User: An arginine on a helix of my target, a DUF2794 domain-containing protein from Rhodobacterales, reaches the backbone near the end of a minibinder. How do substitutions in that binder affect the interface?

Target: MTFTQLHQPFPEQVSFHRTELSVIMSLYGRMVAAGEWRDYGISSLRDFAVFSIFKRTAENPIYKIEKRPKLRMKQGQYALVGIDGQVLKRGNDLKSVLRVLERKLIRIVD

Starting binder: HLLPFLVKVNLEQMPEQMARLLRELIAEGNREFAARLRRIERRYRRERPAEAGRAEPSPAMRRIIAEFPQLLAEVLAQ

Reply: All structures and binding effects here are computed, not measured. That arginine is target R18, which hydrogen-bonds to the backbone of binder V75 and L76. The binder's third helix lies along the target helix running from R18 to A33, while binder V9 rests on target Y40 in a neighboring strand. Each mutant is compared with the template, the best design so far.

User: What does F5W/R62Y/A66L do?

Reply: It is predicted to weaken binding greatly, leaving no reliable pose. In the template, binder R62 and A66 lie against target V32 and A33, and loop residue F5 grazes target I42 and S44. Larger side chains may crowd the helix contact, but no single substitution can be blamed.

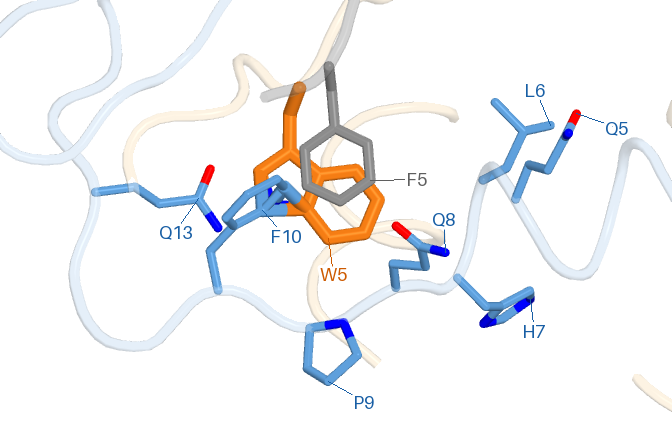
F5W near target Q5 to F10 and Q13, with the old side chain gray, the new one orange and target residues blue. Only one of the repeated predictions is pictured each time, with dashes for its possible hydrogen bonds; the text goes by what most predictions agree on, which may be fewer bonds.

User: And F5L alone?

Reply: Predicted binding is essentially unchanged. Leucine brushes target I42 much as phenylalanine does, so the ring seems dispensable.

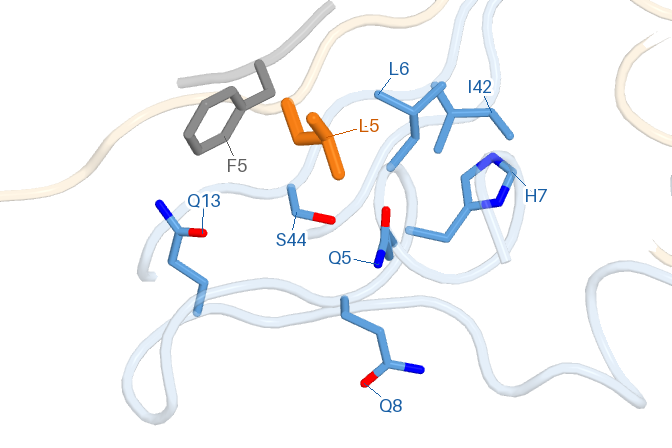
F5L with target residues including Q13, I42 and S44.

User: What about L76K, in the third helix?

Reply: Predicted affinity is far lower, and the binder has no dependable placement. Binder L76 nestles among target R18, L21 and S22. Lysine probably fits poorly because it brings positive charge beside an arginine and a leucine.

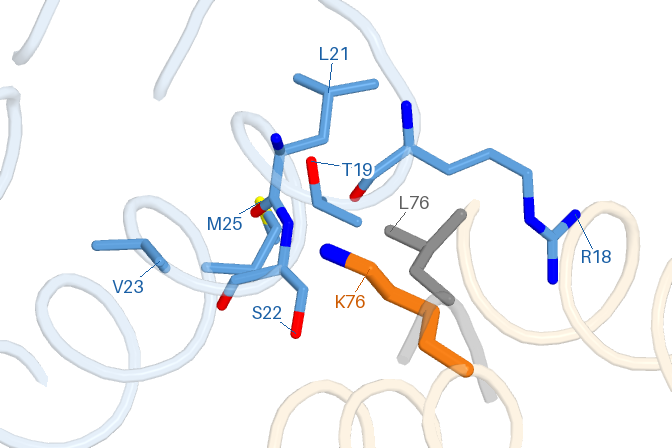
L76K laid onto the template's pose, with target R18, L21, S22 and M25.

User: How does F5L/Q70Y/A73S fare?

Reply: It is strongly disfavored by the calculation, with no trustworthy pose. Binder Q70 normally hydrogen-bonds to the backbone of target G29, and A73 fits against target S22, M25 and S26. Since F5L alone is tolerated, suspicion falls on the bulky tyrosine, the polar serine or both.

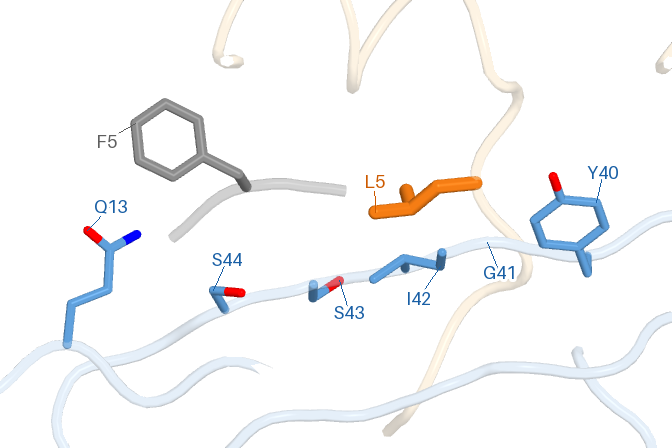
F5L laid onto the template's pose, with target Y40 to S44.

User: What happens with L76I?

Reply: This is predicted to be very damaging, and no convincing complex forms. Isoleucine is as hydrophobic as leucine but branches next to the backbone. The spot between target R18, L21 and S22 may therefore select for shape, or the helix may dislike that branching.

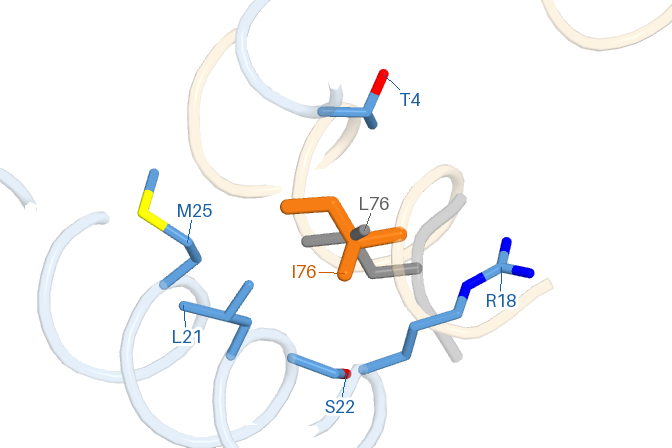
L76I with target R18, L21, S22 and M25.

User: And L2Y/A66T/L72F?

Reply: Predicted binding is sharply reduced, and the pose becomes uncertain. In the template, binder L2 has no lasting contact, A66 meets target V32 and A33, and L72 skims target M25. Crowding at the helix face is plausible, though the effects cannot be separated.

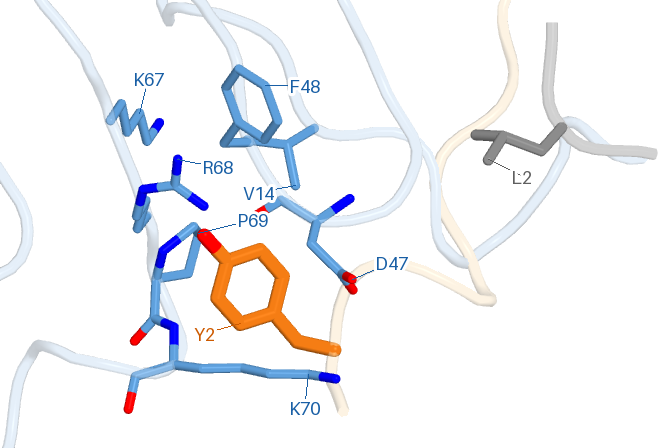
L2Y laid onto the template's pose, with target residues including V14, D47 and F48.

User: What of A73L/V75S/L76Q?

Reply: The combination is predicted to weaken binding severely, with no settled pose. It alters binder V75 and L76, whose backbone holds target R18, and enlarges A73 against target S22, M25 and S26. Losing L76 could suffice, given the single substitutions there.

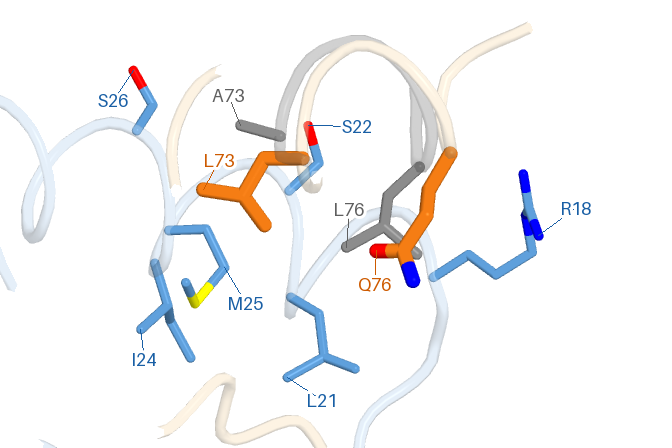
L76Q and A73L laid onto the template's pose, with target R18, L21, S22, M25 and S26.

User: Does A77R change anything?

Reply: It is predicted to be tolerated, without a gain. Arginine hydrogen-bonds to target S22, which alanine only grazes, and binder L72 settles onto target M25. Meanwhile binder R62 loses hold of target V32 and A33, perhaps offsetting this.

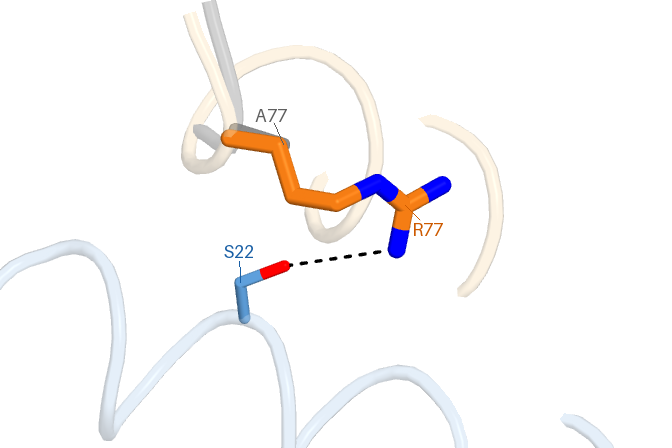
A77R with target S22.

User: What about P4L/L6S/V7G, near the N-terminus?

Reply: Predicted binding is improved, and this mutant becomes the template. Binder L6 and V7 give up faint contacts around target I42, and none of the new residues touches the target steadily. The pose shifts: binder P69 and L72 gain packing on target M25, and binder Q17 hydrogen-bonds to target S44. Binder V9 leaves target Y40, and R62 loses its packing on target V32 and A33. These contacts do not reveal which substitution helps.

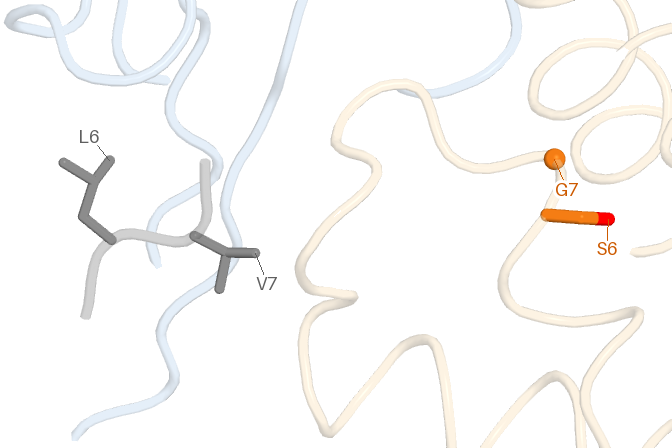
L6S and V7G, with the old binder laid onto the new pose and no target residue close enough to draw.

User: And P69V, in the third helix?

Reply: It is predicted to strengthen binding greatly and is carried forward as the template. Valine touches the same target residues as proline, M25, Y28 and G29, but the pose is different. Binder G7 and V9 now pair backbone to backbone with target I42 and Y40, and binder L11 reaches target V32 and R38. Valine restores the backbone NH that proline lacks, which may regularize the helix while keeping a compact hydrophobic contact.

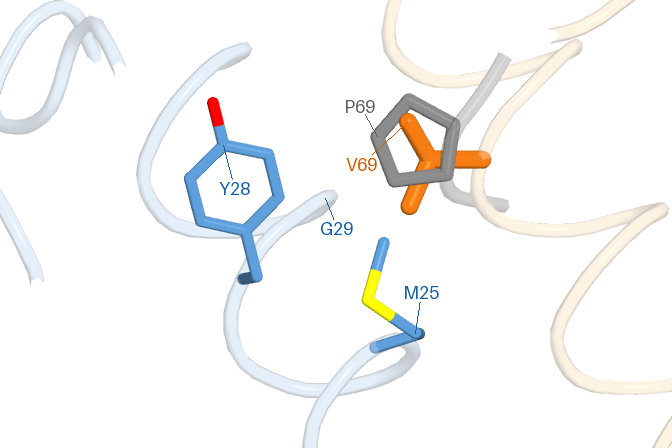
P69V with target M25, Y28 and G29.

User: How does F5V/G7R/I65V compare?

Reply: Predicted affinity is about the same. Binder position 5 trades packing on target I42 for a backbone hydrogen bond with target S44. R7 keeps the pairing with target I42, which needs only backbone atoms. Binder V65 still meets target V32, although L11 no longer does.

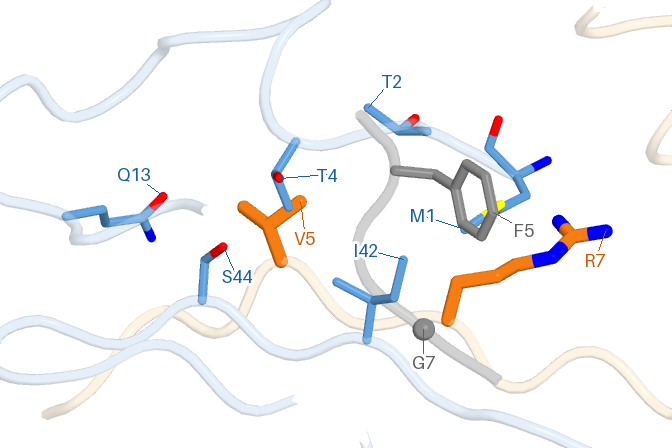
F5V and G7R, with the old binder laid onto the new pose, near target residues including T4, I42 and S44.

User: What does L72D do?

Reply: Predicted affinity is much lower, with no credible pose. Binder L72 covers target M25. Aspartate is shorter and charged, so it probably sacrifices that hydrophobic contact and is costly to bury.

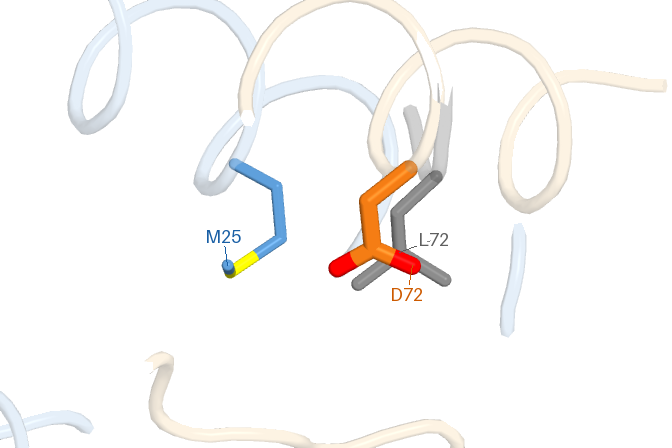
L72D laid onto the template's pose, with target M25.

User: And L3T, in the N-terminal loop?

Reply: Predicted binding is unchanged. Binder L3 leans on target L6, whereas threonine finds no steady partner, suggesting that this contact contributes little.

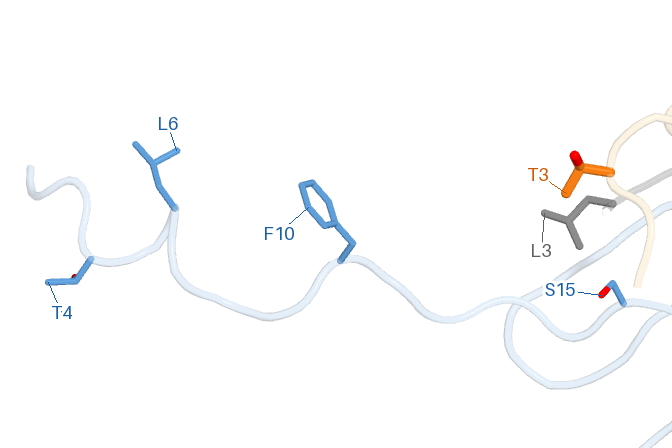
L3T with target T4, L6, F10 and S15.

User: What about F5Y?

Reply: The calculation neither favors nor disfavors it. Tyrosine only brushes target I42, where phenylalanine makes fuller contact, so close packing there appears optional.

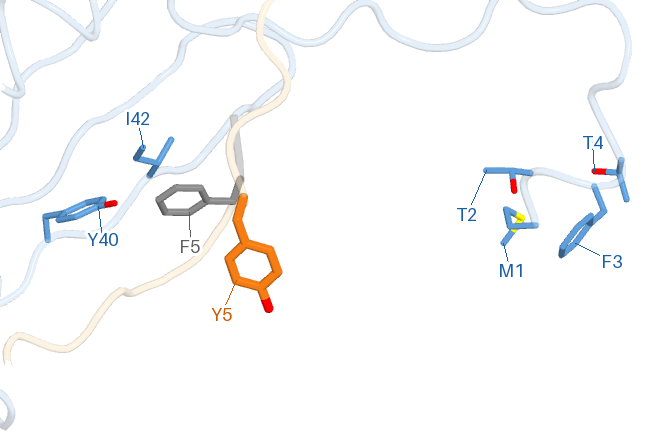
F5Y with target M1 to T4, Y40 and I42.

User: And L3F?

Reply: It is predicted to be neutral. Like threonine, phenylalanine loses the contact with target L6, at no evident cost.

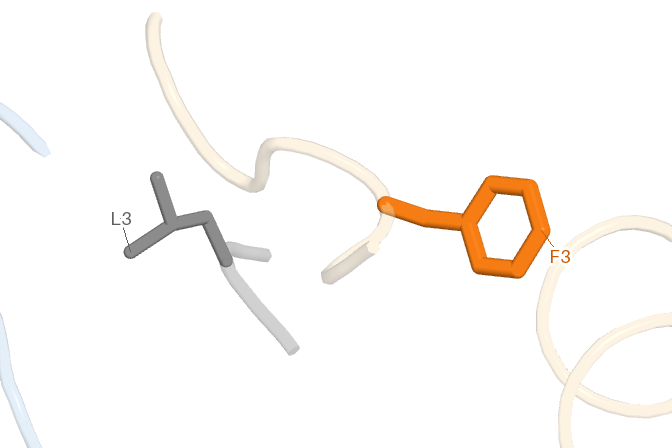
L3F, with the old binder laid onto the new pose and no target residue close enough to draw.

User: How does L3I/L11D/Q78Y fare?

Reply: Predicted binding is reduced. At the start of the binder's first helix, D11 forms a salt bridge with target R38 but gives up leucine's packing on target V32 and R38, and brings negative charge near target D39. Binder E12 loses its own salt bridge to target R38. Binder I3 contacts target H7 and P9, while Y78 loses glutamine's faint touch on target R18. L11D is the likeliest cause, though it is not tested alone.

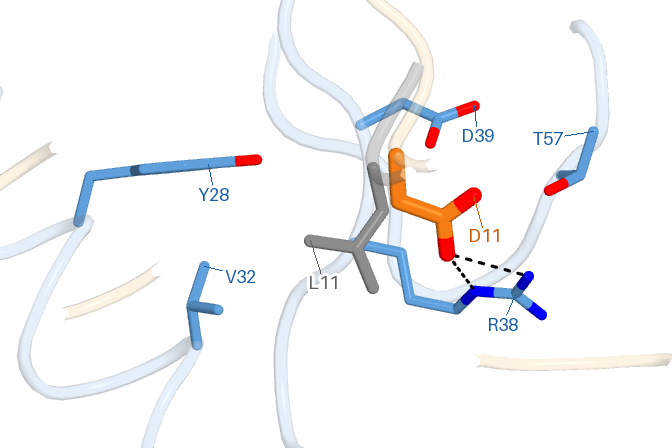
L11D with target Y28, V32, R38, D39 and T57.

User: What happens with M18L/E56Y/A77I?

Reply: Predicted affinity stays about level. Binder Y56 replaces a salt bridge to target R38 with packing on it, and hydrogen-bonds to the backbone of target G35. Binder I77 reaches target T19, but L18 sits more loosely on target Y40 than methionine does. Gains and losses may cancel.

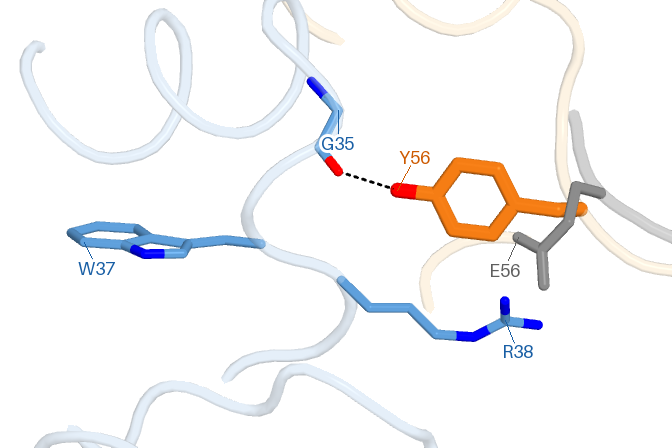
E56Y with target G35, W37 and R38.

User: And S6L?

Reply: It is predicted to be tolerated, with no advantage. Binder S6 hydrogen-bonds to the backbone of target I42, while leucine rests on target S43 and bonds through its own backbone to target T4. Serine here thus seems unnecessary in this template.

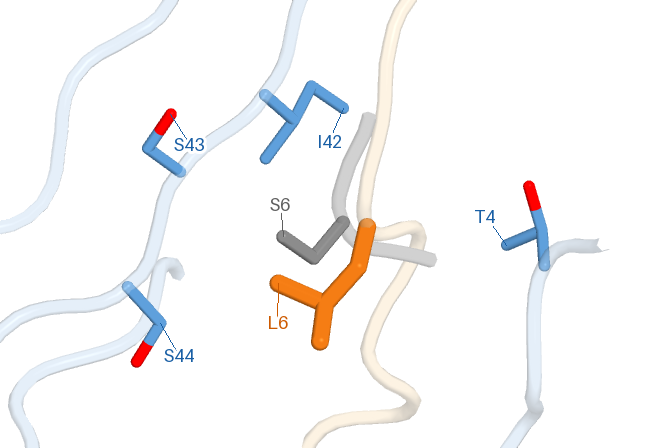
S6L with target T4, I42, S43 and S44.

User: Which design comes out best overall?

Reply: The one carrying P4L/L6S/V7G/P69V. Its predicted binding is far stronger than the starting binder's, and its interface is modelled with confidence.

Final binder: HLLLFSGKVNLEQMPEQMARLLRELIAEGNREFAARLRRIERRYRRERPAEAGRAEPSPAMRRIIAEFVQLLAEVLAQ

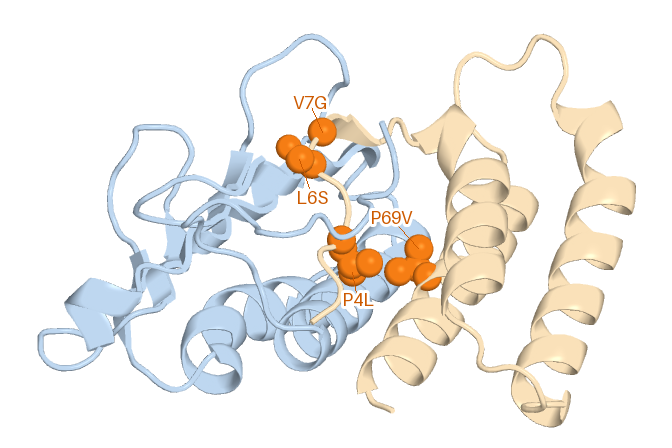
The whole final complex, with the target pale blue, the binder pale orange and the side chains that differ from the start as orange spheres.

User: So what does this target want from a binder?

Reply: The predictions favor a closely fitted, hydrophobic helix face against the target helix. That means valine rather than proline at binder position 69, facing target M25, Y28 and G29; leucine at 72, on target M25; and leucine at 76, among target R18, L21 and S22, with the backbone of 75 and 76 available to R18. Alanine at binder 66 and 73 is the safer choice, although the evidence comes only from combined substitutions.

The favored pose also pairs binder 7 and 9 with the target strand at I42 and Y40, and places binder L11 against target V32 and R38. Binder positions 3, 5, 6 and 77 accept varied side chains, with no predicted gain. The things to avoid are lysine or isoleucine at binder 76, aspartate at 72 and, less certainly, aspartate at 11 or extra bulk where the helices meet.